Student: The target is a DUF190 domain-containing protein from an Alphaproteobacteria bacterium: MQIPGEATRLRIHIGANDTFEREPLVDAIIARARAAGLAGATAWRGITGFGAASHIHRVELVLSHDLPVVIELIDDADRIEAFLPVVQQMIGTGLVTRDTVTVLRYGAITEEKREEE

The starting binder is a nanobody: QVQLVESGGGSVQAGGSLRLSCAASGYTYDILYMGWFRQAPGKEREGVAALIVGTGKTYYADSVKGRFTVSLDNAKNTVYLQMNSLKPEDTALYYCAAGLAFPKDLLDPGKYDYWGQGTQVTVSA

Predicted starting complex, target first:
């Protein structure tokens, strides 16, 4: 990945209780992205929300366990595009979005020195 | 765990054609790329052609460009190598391979995680 440079950001919206092969889906996606060698992945939990597959649950009943989770992956466009079918096989339902970002800094100072020198 | 089974090898005269197939089965959901490699007696295994599963983008060794075509049938989890205008120097054991992590060079055999048993291609002068 060239720095600074154009990259693709993928955002994967899933439920906090979703699973893949008996483990939390969020953890499975992060682990697979790391195993694939993607530049990075971050997940965060939403306070509230809904999507196409969300069933309405009353917030006062089960708020902390039904909240959405967003996983963000950032890498070169060709890598994100190649990885997307893996994500689609792992998720059952959810919103997946993609956009372009400019990466201004990435990695340890050693990688930046090697690339520039 | 992924199993790769090659087929379609055989003997052909120079100028002829063969089509190799590689069927992938098992836990295939996370394969990112597939490649064809070959090894002639007394030589190192070398990359021939590869493709990225998710995009269909293809890569070829210079020695086979214009003569070989790699393709993927997603419905059958099968990758093909169409080999045209075959030459005696194409004689080798051909291997199918699959990779789980993005490499810098898709023709580097050291970056592949799963391998088939190989299928022999013999090209007579």
């Amino acid at each position: 990945m060239q720095i600074p440079g154009e990259a693709t950001r993928l955002r994967i919206h899933i439920g906090a209780n979703d699973t893949f092969e008996r483990e939390p889906l969020v953890d499975a996606i992060i682990a697979r992205a790391r195993a694939a060698g993607l530049a990075g992945a971050t997940a965060w939990r939403g306070i509230t929300g809904f999507g196409a597959a969300s069933h309405i649950h009353r917030v006062e009943l089960v708020l902390s366990h039904d909240l959405p989770v967003v996983i963000e992956l950032i890498d070169d466009a060709d890598r994100i595009e190649a990885f997307l079918p893996v994500v689609q096989q792992m998720i059952g339902t959810g919103l997946v979005t993609r956009d372009t970002v400019t990466v201004l800094r990435y990695g340890a100072i050693t990688e930046e020195k090697r690339e520039e020198e | 765990q992924v199993q790769l089974v090659e087929s379609g090898g055989g003997s052909v005269q120079a100028g002829g054609s063969l089509r190799l197939s590689c069927a992938a089965s098992g836990y295939t959901y996370d394969i990112l790329y597939m490649g064809w490699f070959r090894q002639a007696p007394g030589k190192e295994r070398e990359g021939v052609a590869a493709l990225i599963v998710g995009t269909g983008k293809t890569y070829y060794a210079d020695s086979v460009k214009g003569r070989f075509t790699v393709s993927l049938d997603n419905a059958k989890n099968t990758v093909y190598l169409q080999m045209n205008s075959l030459k005696p120097e194409d004689t080798a054991l051909y291997y199918c391979a699959a990779g789980l992590a993005f490499p810098k060079d898709l023709l580097d055999p050291g970056k592949y995680d799963y391998w088939g048993q190989g299928t022999q291609v013999t090209v007579s002068a």

Where does it sit?

Tutor: On a mostly helical patch, including target Arg32, Ala36 and the stretch from Asp78 to Met90, with loop residues Phe20 and Leu38 alongside. Numbering is sequential along each chain, without an antibody scheme. Every structure and change in binding here is a prediction, not a measurement.

Student: What happens with leucine 100 to methionine, in the binder's CDR3?

Tutor: It scores far below the start. Leu100 only grazes target Ala35 and Ala36, yet the mutant has no reliable pose. Those slight contacts don't explain the drop.

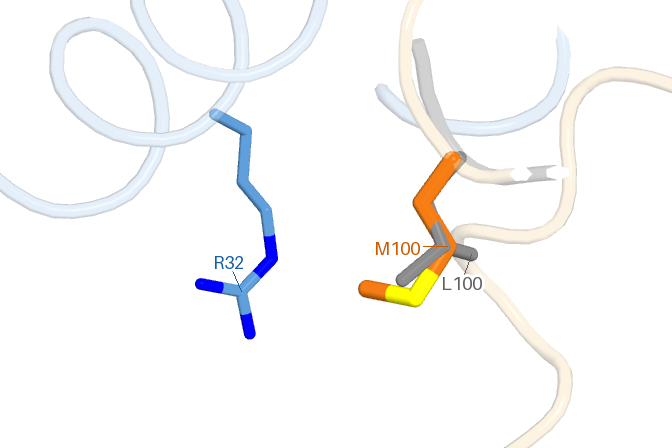
Leucine 100 to methionine near target Arg32, with the old side chain gray, the new one orange and target residues blue. In every panel, a dashed line is a polar contact in that particular model; the text follows the consensus of the predictions, so the two can differ.

Student: And tyrosine 29 to glycine, in CDR1?

Tutor: The calculation disfavors it. Tyr29 lies against target Phe20, Val86, Gln89 and Met90, and with glycine the placement becomes uncertain. This largely hydrophobic patch probably needs a side chain covering it.

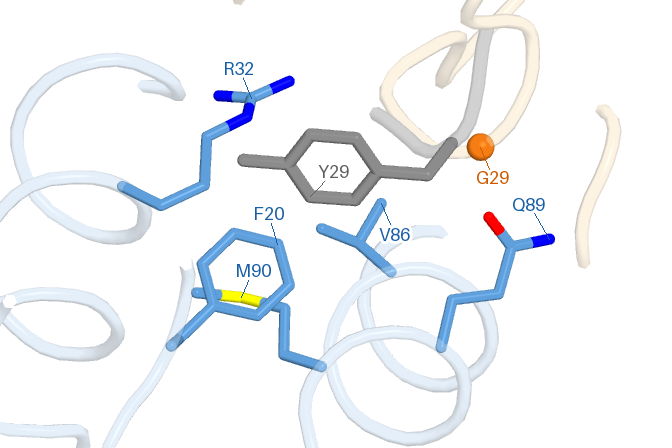
Tyrosine 29 to glycine, with target Phe20, Arg32, Val86, Gln89 and Met90.

Student: What about leucine 100 to tyrosine?

Tutor: That is expected to enhance affinity, giving the best design so far. Where leucine skimmed the surface, Tyr100 rests against target Arg32 and makes a backbone hydrogen bond with it. A flat ring can be a good partner for arginine.

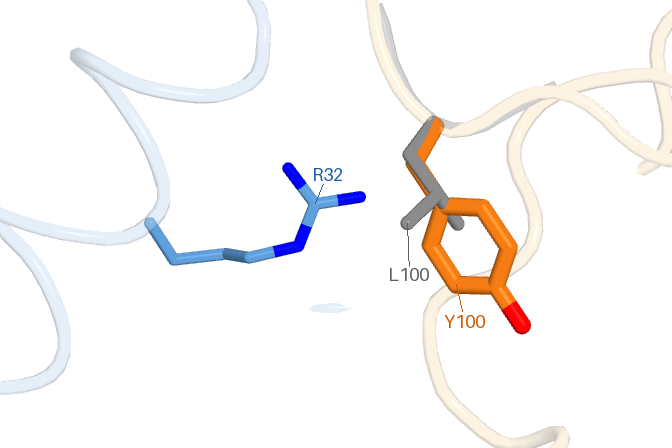
Leucine 100 to tyrosine beside target Arg32.

Student: Keeping Tyr100, what of tyrosine 29 to tryptophan with proline 103 to valine?

Tutor: The pair scores above the best design so far, and both carry forward. Trp29 covers the same patch as tyrosine, Val103 brushes target Arg79 much as proline did, and binder Phe102 now reaches target Phe83. The larger ring may bury more surface, but neither change is tested alone.

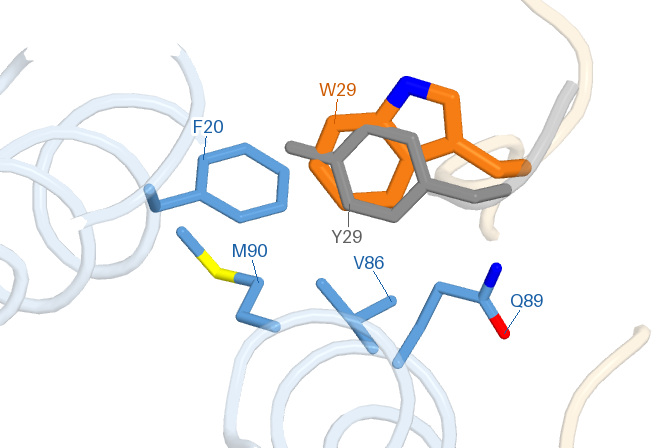
Tyrosine 29 to tryptophan, with target Phe20, Val86, Gln89 and Met90.

Student: How does phenylalanine 102 to valine fare, in CDR3?

Tutor: It is strongly disfavored. Valine keeps the backbone-to-backbone hydrogen bond with target Ala36 and still meets Leu38 and Arg79, but loses the ring's packing against Ala36, Ala82 and Phe83. Nearby binder contacts shift too. The hydrogen bond apparently cannot make up for an underfilled hydrophobic site.

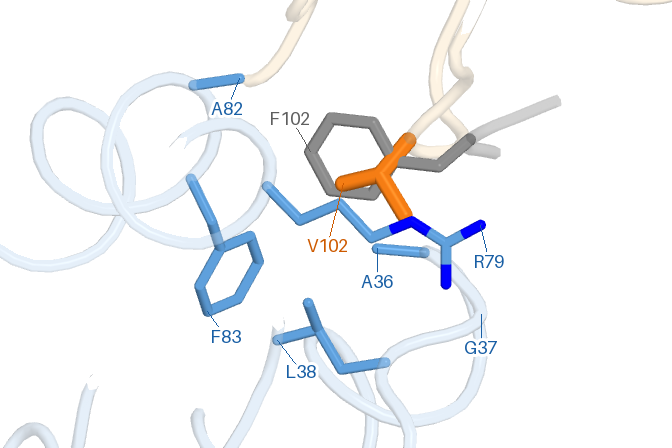
Phenylalanine 102 to valine among target Ala36, Gly37, Leu38, Arg79, Ala82 and Phe83.

Student: And tyrosine 27 to methionine in CDR1, with threonine 55 to valine in CDR2?

Tutor: Together they score far below the best design so far. Tyr27 by now only skims target Glu21, and methionine makes no lasting contact. Val55 keeps threonine's contact with target Glu81 but loses Ala82. Removing a hydroxyl beside an acidic residue may hurt, though either change could be responsible.

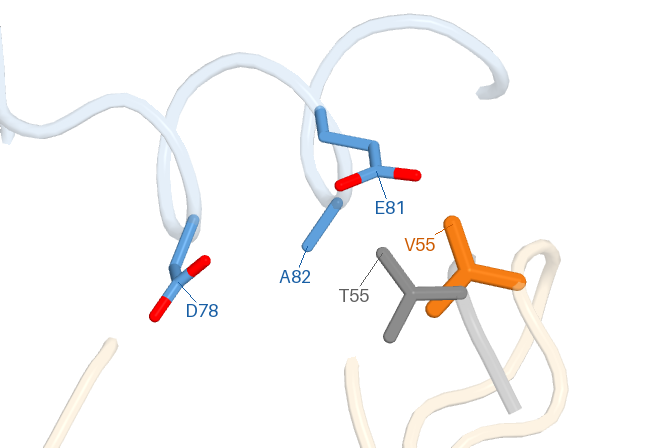
Threonine 55 to valine near target Asp78, Glu81 and Ala82.

Student: What about isoleucine 52 to tyrosine in CDR2, plus alanine 101 to isoleucine in CDR3?

Tutor: Affinity is expected to fall sharply. Ile52 sits against target Ala82 and Ala101 against target Ala36, while the mutant finds no dependable pose. Both replacements are bulkier, so crowding at either spot is plausible.

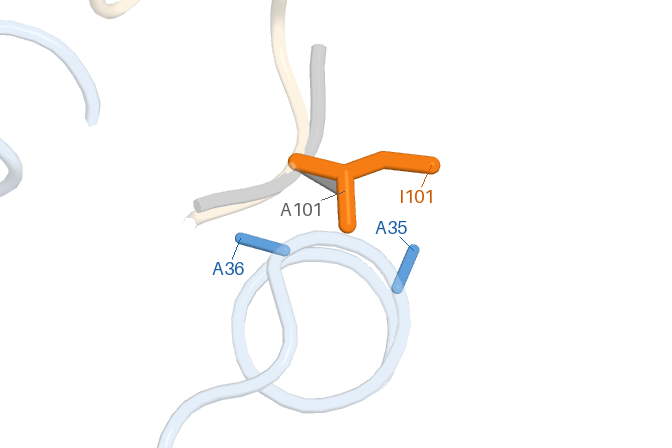
Alanine 101 to isoleucine beside target Ala35 and Ala36.

Student: And phenylalanine 102 to alanine?

Tutor: The calculation strongly disfavors it. Without the ring among target Ala36, Leu38, Arg79, Ala82 and Phe83, the binder has no convincing placement. Taken with valine, this suggests that Phe102 is an anchor.

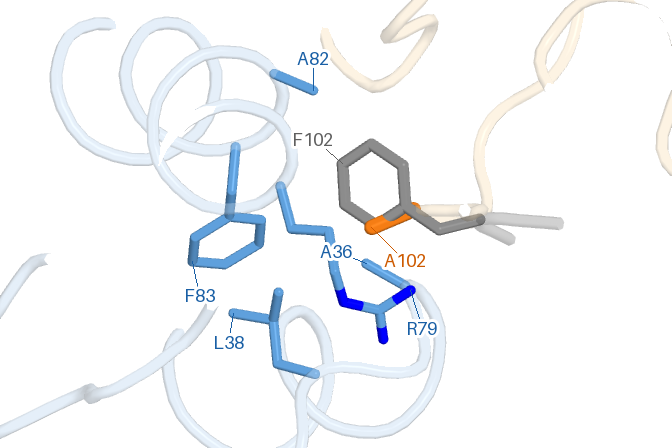
Phenylalanine 102 to alanine, with target Ala36, Leu38, Arg79, Ala82 and Phe83.

Student: What does leucine 32 to isoleucine do, in the binder's CDR1?

Tutor: It scores about level, so leucine stays. Packing against target Ala36 gives way to light touches on Arg32, Phe83 and Val86. A similarly sized hydrophobic residue seems tolerated.

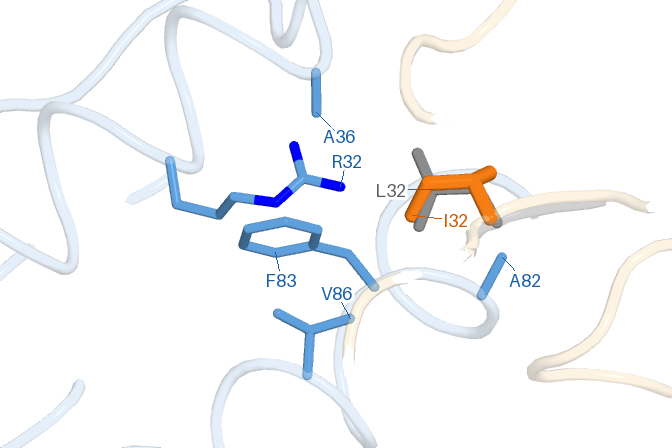
Binder leucine 32 to isoleucine, with target Arg32, Ala36, Ala82, Phe83 and Val86.

Student: And valine 103 to serine?

Tutor: Expected affinity hardly moves, and valine remains. Both brush target Arg79, with serine also skimming Glu116 and Glu117. Such marginal contacts suggest an undemanding position.

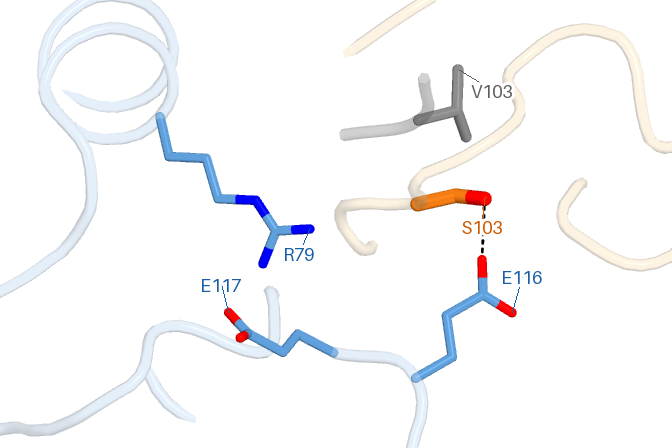
Valine 103 to serine near target Arg79, Glu116 and Glu117.

Student: How about tyrosine 27 to serine with tyrosine 33 to arginine, both in CDR1?

Tutor: The calculation favors this mutant, which becomes the best design so far. Ser27 gives up the faint touch on target Glu21, neither residue at 33 holds a steady target contact, and binder Ile52 loses its packing against Ala82. The contacts don't account for the gain, and neither change can be credited alone.

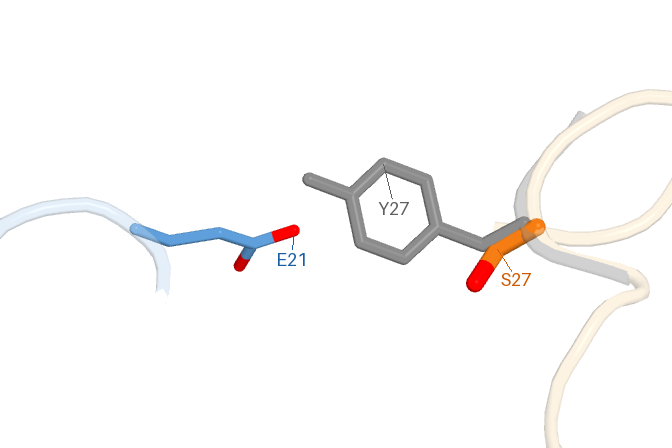
Tyrosine 27 to serine near target Glu21.

Student: What of tyrosine 100 to phenylalanine with lysine 104 to glutamate, in CDR3?

Tutor: They score about the same as the best design so far, and neither is kept. Phe100 retains the backbone hydrogen bond with target Arg32. Glu104 forms a salt bridge with target Arg79, which lysine only grazed. The tyrosine hydroxyl may be dispensable, although the two effects could cancel.

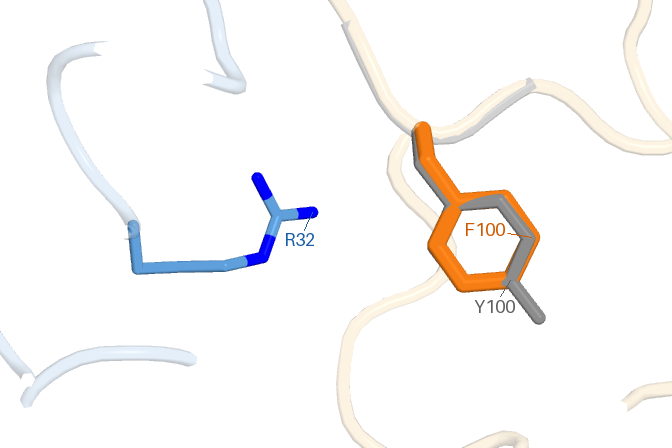
Tyrosine 100 to phenylalanine beside target Arg32.

Student: And aspartate 30 to arginine in CDR1, with phenylalanine 102 to glutamate?

Tutor: That is expected to reduce affinity greatly, and no reliable pose emerges. Asp30 makes a salt bridge and a backbone hydrogen bond with target Arg32, and also lies against Val86. Arginine there would face a like charge, while glutamate puts a charge in Phe102's largely hydrophobic site. Either might be enough.

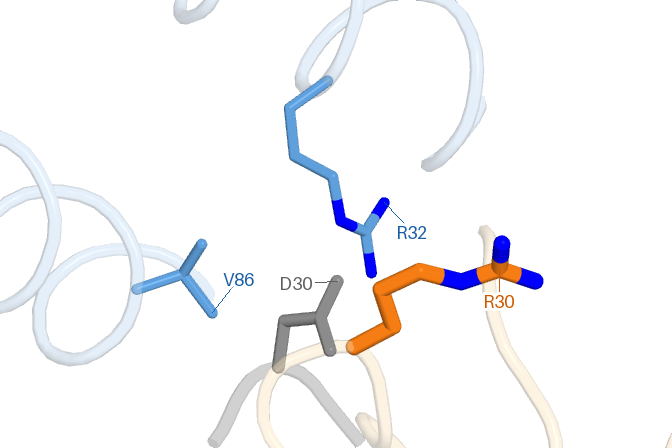
Aspartate 30 to arginine, laid onto the earlier design's pose, with target Arg32 and Val86.

Student: What about leucine 32 to phenylalanine, with glycine 54 to asparagine in CDR2?

Tutor: This mutant scores far below the best design so far, and its placement is uncertain. Binder Leu32 fits against target Ala36 and Phe83, while Gly54 just touches Glu81, Ala82 and Pro85. One or both positions may lack room for more bulk.

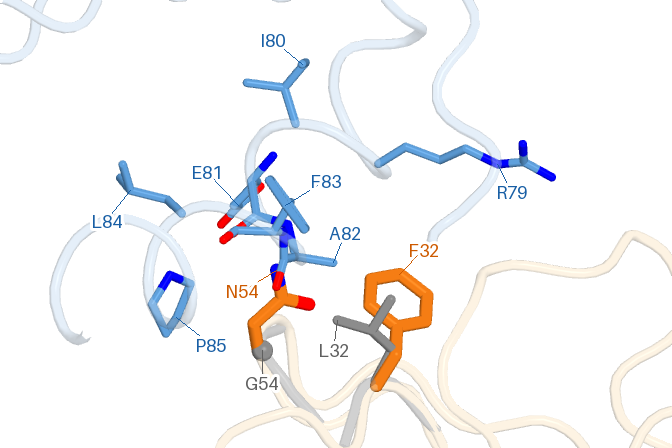
Leucine 32 to phenylalanine and glycine 54 to asparagine, laid onto the earlier design's pose, with target Arg79 through Pro85.

Student: And tyrosine 100 to lysine?

Tutor: The calculation disfavors it. Lys100 loses the backbone hydrogen bond with target Arg32 and merely skims Ala35 and Ala36. Binder Asp30 also loses its backbone bond and packing with Arg32, though Trp29 gains contact there. Charge repulsion may contribute, but neutral methionine also fared poorly, suggesting that a ring matters.

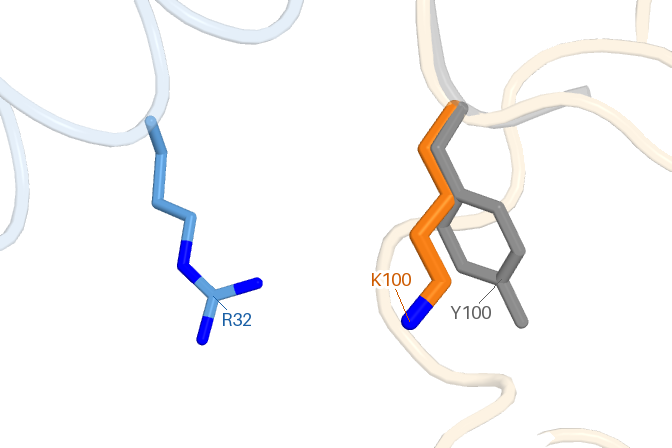
Tyrosine 100 to lysine beside target Arg32.

Student: Which design is best overall?

Tutor: The one carrying Ser27, Trp29, Arg33, Tyr100 and Val103. It scores far above the start, with a confidently predicted interface.

Its sequence is: QVQLVESGGGSVQAGGSLRLSCAASGSTWDILRMGWFRQAPGKEREGVAALIVGTGKTYYADSVKGRFTVSLDNAKNTVYLQMNSLKPEDTALYYCAAGYAFVKDLLDPGKYDYWGQGTQVTVSA

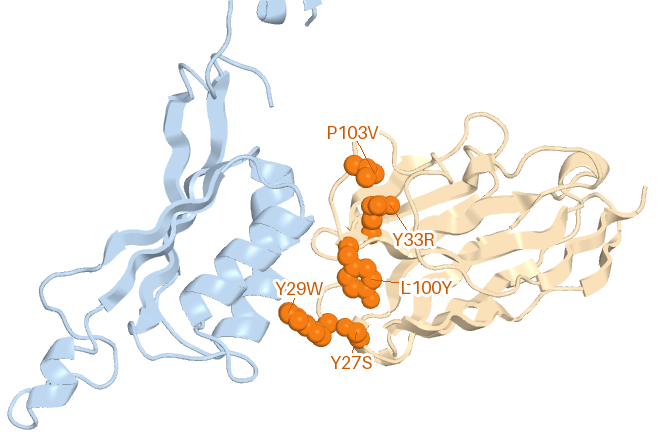
The final complex, target pale blue and binder pale orange, with side chains that differ from the start as orange spheres.

Student: So what does this target want from a binder?

Tutor: The predictions favor aromatic rings on hydrophobic patches: binder Phe102 among target Ala36, Leu38, Arg79, Ala82 and Phe83, and Trp29 over Phe20, Val86, Gln89 and Met90. Around target Arg32, they favor an aromatic residue at binder position 100 and retain the acidic Asp30. Binder Leu32, Thr55 and Ala101 complete the fit with modest side chains, while position 103 seems more forgiving.

They argue against shrinking binder positions 29 or 102, and against methionine or lysine at 100. On weaker evidence from paired changes, avoid a positive charge at 30, a negative charge at 102, and extra bulk where the binder lies close to target Ala36 and Ala82.